Researcher: The target is the tail terminator from Brachybacterium: MTKIIGAWPNTTRLLIAYLSDRTGLPVYSRRPDDGWQSVAPCIWVDRLPGPPSDGFSKTYTFDVEAFHDDLDELNSLVQMLEVYMFTLPSESDTTAHVDDVQCTAEFADVPADDVDLERQVGTFDITVRPHPLPQ
The starting minibinder is: SLPEDVDEVFKLVQPPFSKRKKKRALRDFKRLAKELEKKYPEITVTVTEKPDSILVNIELVPDLWANPTEEHMQILQDALNDFIAVVDAIAQ

Backbone model:
């Protein structure tokens, strides 16, 4: 009997590190305790539910959210975020291999809980290869 | 032990099964999956039938995806070890 054991990378942490490096902004995986206004401008990487892996690749679905108090700055930020997201598969230095990034919903304005902030959300699918584990 | 910075572990079981043995193994793996989810509320276990194999995925529940702790990663390892121990007996 042949058994294959593998593990997928913590793609949330991978994406946080990548976007933090590229933008120079704080990037969060969860809502801050004091709300978004306390930390804006910032980015939130929110992983959404998806299907289980197929044993050869796994597609992660993320909402990438950007917060800013200035709309023109936010528009510039999300344009760069889109570029960074599509550039991610070209990154060769990671321990995990990102095969593909697809945008499934373009960045669009979304109401913020705090009326003093502008917020945009885009949705992306990231497909990665596994880390094989010895048996 | 698991590598650092992993989200999910999987095991692909490629049995030299008859069709009947594969159907029985699939049933037993689905029962084991539910037992593991009861033992470890922090995980979801999914069993998927493949043409020549059975795929089992063990992943932390969505509430924990944002920032899993070292304890959560240990739970994932413990669940994998429990699954491996049983799966060898079933595949006989």
How does it sit?

Modeller: Its first strand pairs backbone to backbone with the target's Thr2, Ile4, Gly6 and Trp8. Acidic binder residues form salt bridges with target Lys3, Arg13, Arg47 and Lys58. All structures and binding changes here are computed, not measured.

Researcher: Is the Leu55Phe variant a poorer binder than the start?

Modeller: No, it is predicted to be about equivalent. On the binder's third strand, the ring keeps leucine's contacts with target Asp54 and Gly55 and adds Ser53, but binder Asn57 loses a hydrogen bond to that serine. These may cancel out. The starting design stays.

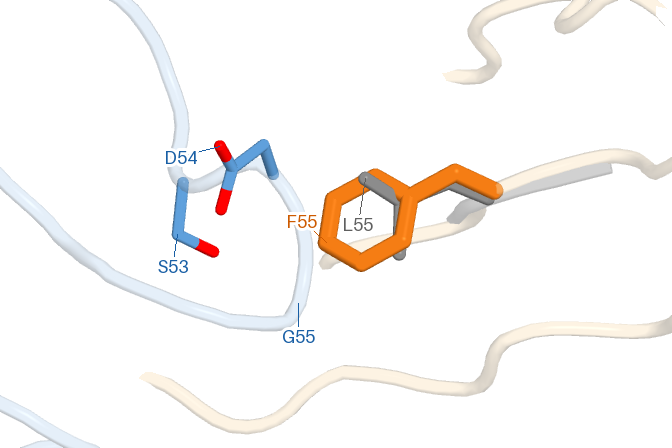
Leu55Phe beside target Ser53, Asp54 and Gly55, with the old side chain gray, the new orange and the target blue. Each close-up shows one of several predicted models, with close polar atoms joined by dashes; some don't hold up in repeat predictions, and the text doesn't count them.

Researcher: Rate Glu8Leu with Val9Ala as a change to the binder's first strand.

Modeller: Neutral, by prediction, and not kept. Position 8 gives up backbone pairing with target Trp8 and a salt bridge to Lys58, while position 9 only grazes the target either way. The contacts don't explain why the losses are tolerated.

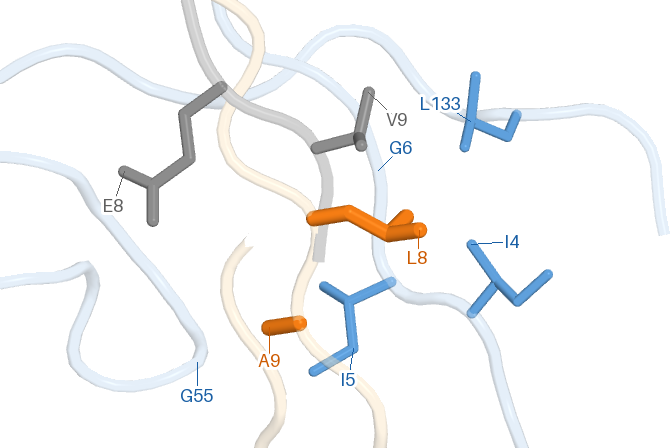
Glu8Leu and Val9Ala near target Ile5, Gly6 and Leu133, with the old binder overlaid on the new pose.

Researcher: Any binding penalty from Val6Asp?

Modeller: Yes, a large predicted penalty. This binder loop valine rests against target Ala7 and Trp8, and the variant cannot be placed reliably. A carboxylate probably suits that nonpolar patch poorly.

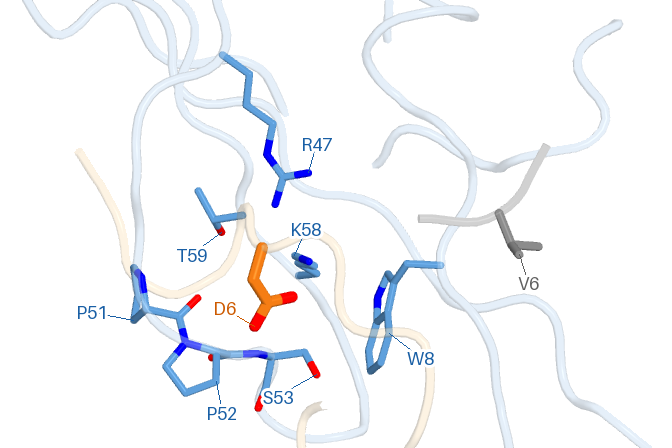
Val6Asp overlaid on the earlier pose, with target Trp8, Arg47 and Lys58.

Researcher: True or false: with Val9Ile and Leu80Lys, the binder no longer binds as well.

Modeller: True, it is predicted to bind far less well, with no dependable arrangement. Originally, strand residue Val9 brushes target Gly6 and Ala7, and Leu80, on the binder's second helix, brushes target Ile5. Lysine may bring charge into hydrophobic surroundings, but neither substitution is tested alone.

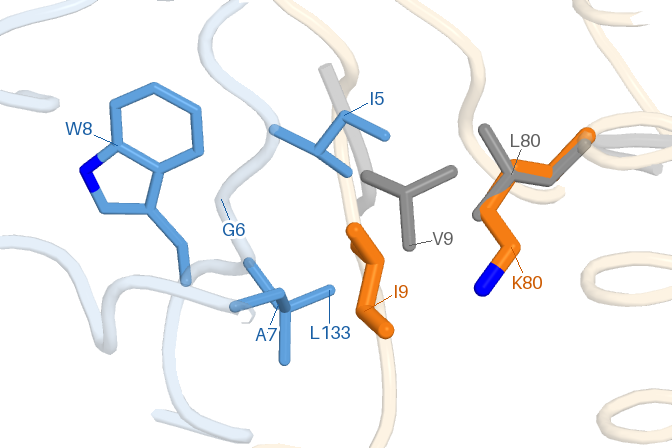
Val9Ile and Leu80Lys overlaid on the earlier pose, with target Ile5, Gly6 and Ala7.

Researcher: Do Pro15Leu and Pro16His make a better or a worse binder?

Modeller: A far worse one, as modelled, and its placement is uncertain. Both prolines only skim target Met1, so their role may be to stiffen the loop after the binder's first strand.

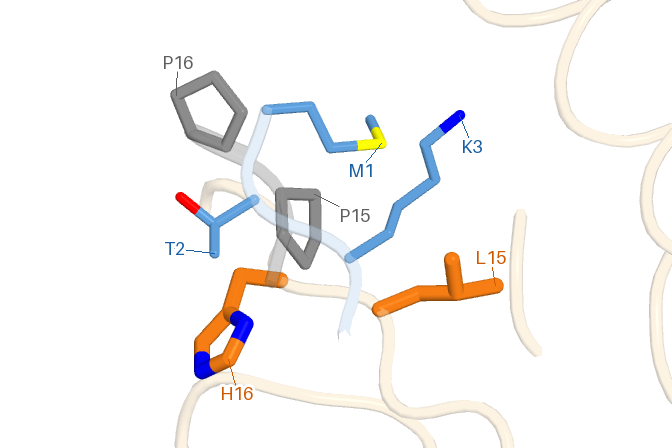
Pro15Leu and Pro16His overlaid on the earlier pose, with target Met1, Thr2 and Lys3.

Researcher: Are Val9Ser and Pro16Trp expected to increase affinity?

Modeller: No, a large decrease is expected, with no trustworthy pose. The original residues make only glancing contact, valine with target Gly6 and Ala7, proline with Met1. A polar strand residue or a bulky loop residue might disturb the binder's own shape.

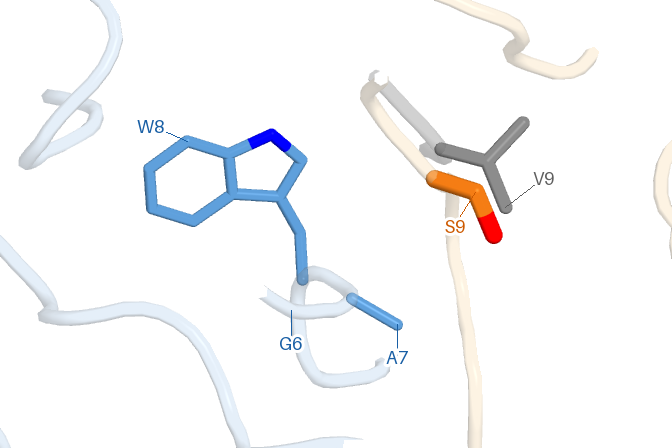
Val9Ser beside target Gly6, Ala7 and Trp8.

Researcher: Is the variant with Asp7Ser and Asp63Glu a poorer binder?

Modeller: No, it is predicted to be far better, and becomes the best design so far. In the binder's strand, Ser7 keeps contact with target Trp8 and Asn10 but drops aspartate's bonds to Arg47 and Tyr60. Binder loop position 63, previously without steady contact, just reaches target Arg30, and binder Asp5 gains a hydrogen bond to target Thr95. These contacts don't account for so large a gain.

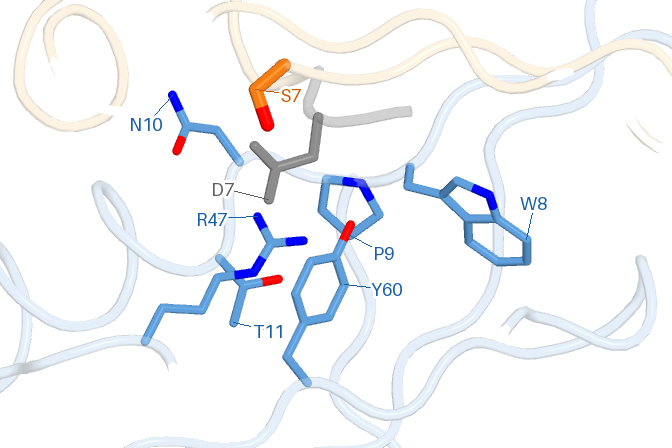
Asp7Ser among target Trp8, Asn10, Arg47 and Tyr60.

Researcher: Rate Glu8Lys with Val13Ile on that design.

Modeller: Very harmful, by prediction, leaving the pose unresolved. Binder Glu8 bonds to target Lys58 and Tyr60, whereas Val13, further along the binder's strand, hardly meets the target. Repulsion between the two lysines is plausible, though not isolated.

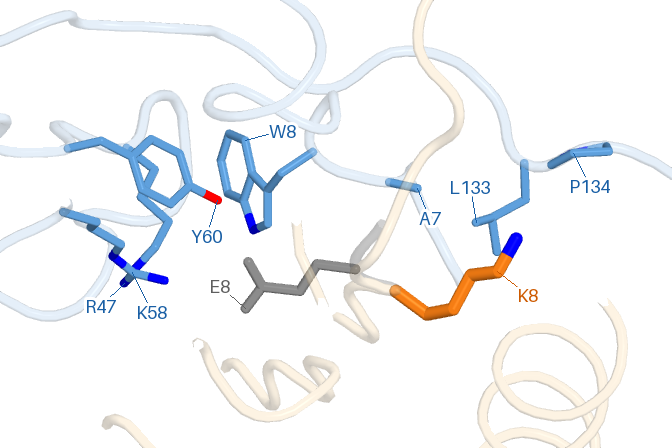
Glu8Lys near target Trp8, Arg47, Lys58 and Tyr60.

Researcher: Any penalty from Trp65Glu with Asp88His?

Modeller: Yes, a heavy one is predicted, and no clear pose emerges. The binder's loop tryptophan lies against target Thr12 and Arg47, and its helical aspartate pairs with target Lys3. Losing the broad ring, the salt bridge or both could be responsible.

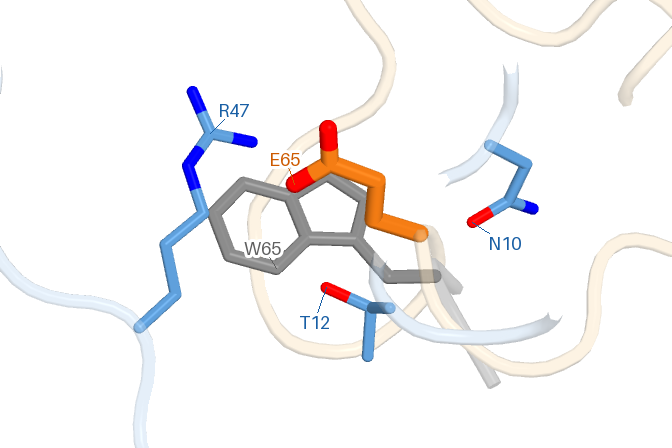
Trp65Glu overlaid on the earlier pose, with target Asn10, Thr12 and Arg47.

Researcher: True or false: the Val6Lys variant binds less well than the best design so far.

Modeller: True, far less well in the prediction, with no reliable placement. Valine here nestles against target Ala7, Trp8 and His131. Both charges fare badly, suggesting that this spot needs a nonpolar side chain.

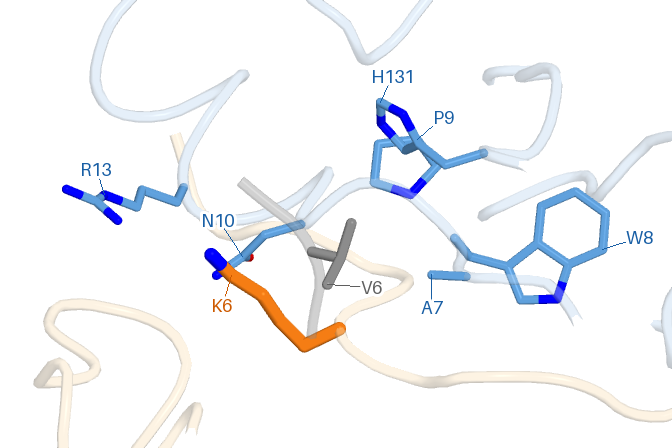
Val6Lys overlaid on the earlier pose, with target Ala7, Trp8 and His131.

Researcher: Does Ala91Leu make a better or a worse binder?

Modeller: A worse one, as computed. Alanine, near the end of the binder's second helix, sits against target Met1, while leucine scarcely touches it. The larger side chain may not fit the same space.

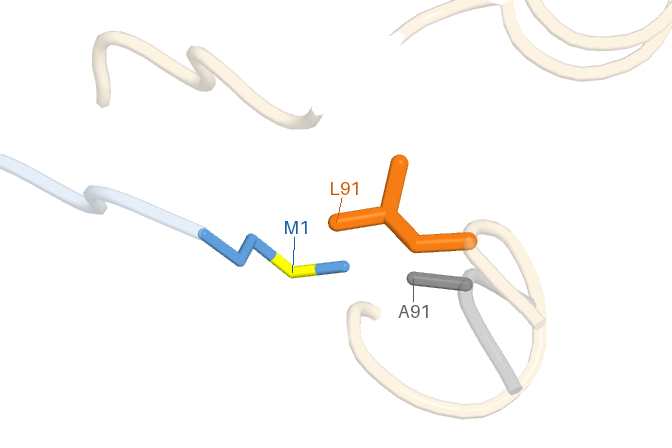
Ala91Leu beside target Met1.

Researcher: Is Lys11Val expected to increase affinity?

Modeller: Yes, an increase is expected, and it carries forward. Lysine lies against target Lys3 and Ile5, while valine only brushes Lys3 and Ile4. However, binder Pro15 and Pro16 gain backbone hydrogen bonds to target Thr2 and Met1. Valine favors strands and removes a positive charge near the target's lysine, either of which may improve pairing.

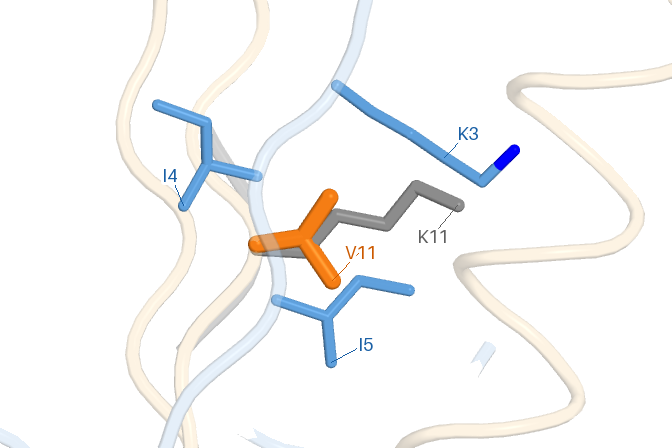
Lys11Val beside target Lys3, Ile4 and Ile5.

Researcher: Is the variant with Phe10Arg and Asp88Glu a poorer binder than that?

Modeller: Yes, it is predicted to be poorer. The binder's strand phenylalanine fills a hydrophobic patch including target Ile4, Ile5, Trp8 and Pro130. Arginine adds hydrogen bonds but covers less of it and brings positive charge near target Lys58. Binder position 88 also loses its salt bridge to target Lys3, so either substitution could matter.

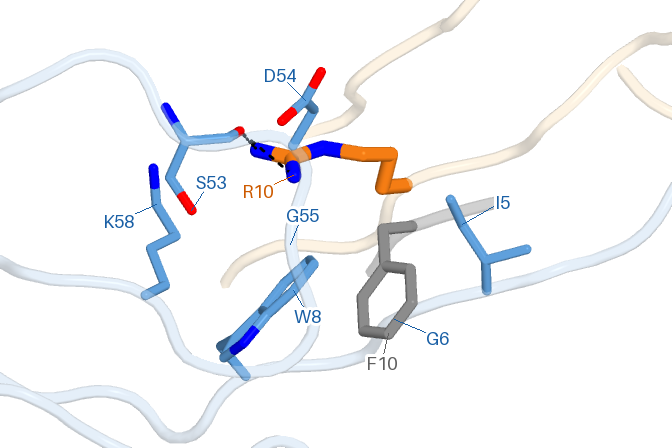
Phe10Arg among target Ile5, Trp8, Ser53 and Lys58.

Researcher: Rate Gln14Asp with Trp65Tyr.

Modeller: Harmful, according to the prediction. Binder Asp14 keeps strand pairing with target Thr2 but loses glutamine's contact with Ile4, and the binder's neighboring prolines lose their hydrogen bonds. Tyrosine preserves tryptophan's contacts and adds a hydrogen bond to target Arg47. That hints at position 14 without isolating it.

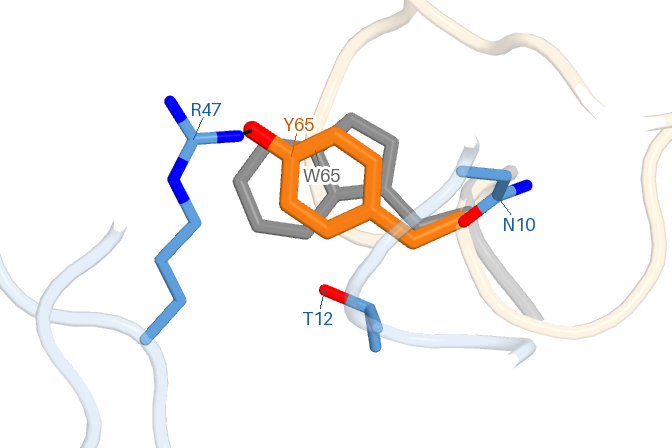
Trp65Tyr beside target Asn10, Thr12 and Arg47.

Researcher: Any penalty from Ser7Asp with Val87Ile?

Modeller: None; it's a predicted bonus, and both are kept. Where serine only touches target Asn10, the restored aspartate also pairs with Trp8, hydrogen-bonds to Tyr60 and forms salt bridges with Arg47 and Lys58. On the binder's helix, Ile87 keeps valine's contact with target Lys3 but not Met1. An acid seems suited to that basic patch, yet the earlier gain came with its removal, so the credit is uncertain.

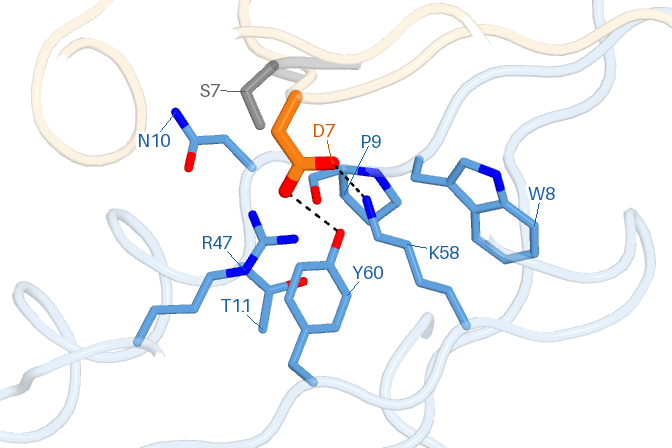
Ser7Asp among target Asn10, Arg47, Lys58 and Tyr60.

Researcher: True or false: with Asp5Glu and Gln14Pro, the binder no longer binds as well.

Modeller: True, predicted binding is far weaker. In the binder's loop, Glu5 keeps the salt bridge to target Arg13 but holds Asn10 only by the backbone. Binder Pro14 touches target Met1 through Lys3 but loses backbone pairing with Thr2. Proline lacks an amide hydrogen, which may matter, though both substitutions remove bonds.

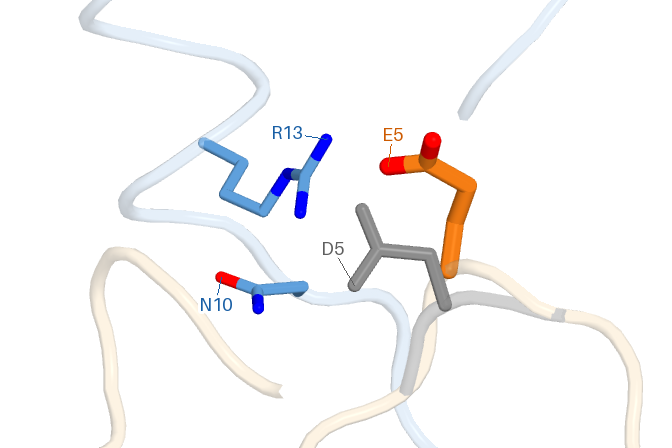
Asp5Glu beside target Asn10 and Arg13.

Researcher: Do Glu8Leu and Pro68Thr make a better or a worse binder?

Modeller: A worse one, as modelled. Leucine stays paired with target Trp8 but loses glutamate's side-chain bonds to Trp8, Ser53 and Lys58. Binder loop position 68 trades packing against target Arg13 for hydrogen bonds to it and Asn10. Glu8Leu is tolerated in the earlier pair, so the cost may depend on context or come from threonine.

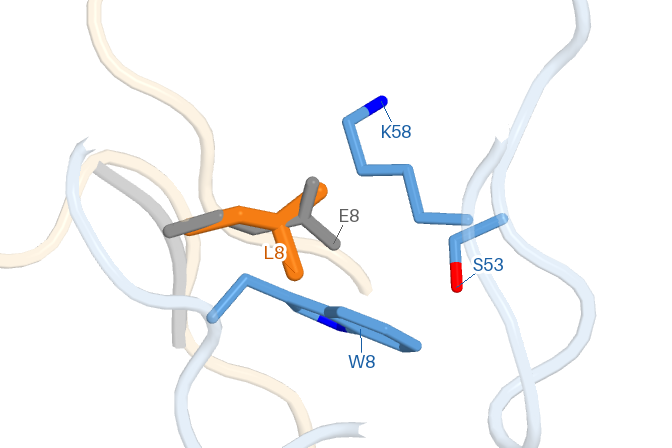
Glu8Leu beside target Trp8, Ser53 and Lys58.

Researcher: Are Val13Tyr and Trp65Lys expected to increase affinity?

Modeller: No, a decrease is expected. Tyrosine loses valine's packing against target Met1. Lysine puts a like charge beside target Arg47, where tryptophan had rested, and binder Asp7 loses its salt bridge to that arginine. Either substitution may contribute.

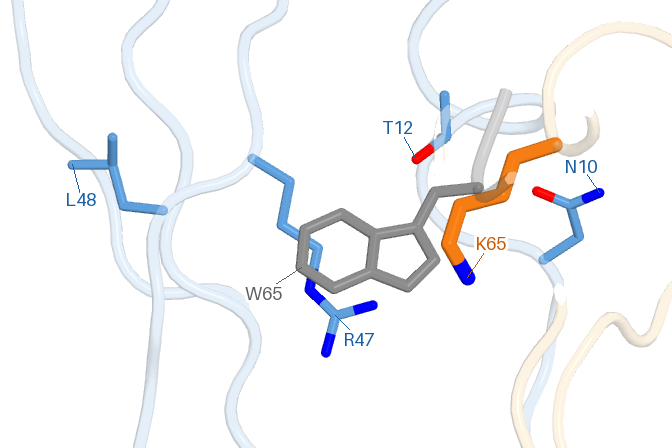
Trp65Lys near target Asn10, Thr12 and Arg47.

Researcher: Which design is best overall?

Modeller: The one carrying Lys11Val, Asp63Glu and Val87Ile, with binder Asp7 restored. It has a confidently modelled interface and is predicted to bind far better than the start: SLPEDVDEVFVLVQPPFSKRKKKRALRDFKRLAKELEKKYPEITVTVTEKPDSILVNIELVPELWANPTEEHMQILQDALNDFIAVIDAIAQ

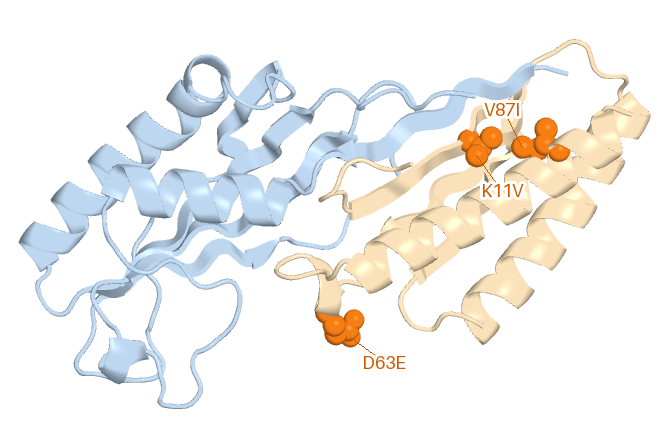
The final complex, with the target pale blue, the binder pale orange and side chains differing from the start as orange spheres.

Researcher: What does this target want from a binder?

Modeller: The predictions favor a strand paired along target Thr2 to Trp8, with valine at binder positions 6 and 11, and a small alanine at 91. Less directly, paired substitutions support the binder's aromatic Phe10 and Trp65, nonpolar Leu80, Gln14 with its backbone pairing, and prolines at 15 and 16. Acids at binder positions 5, 7, 8, 59 and 88 meet the target's arginines and lysines, although 7 and 8 can do without them in some settings.

The predictions disfavor either charge at binder position 6 and leucine at 91. More tentatively, they argue against proline at 14 and positive charges facing target Lys3, Arg47 or Lys58.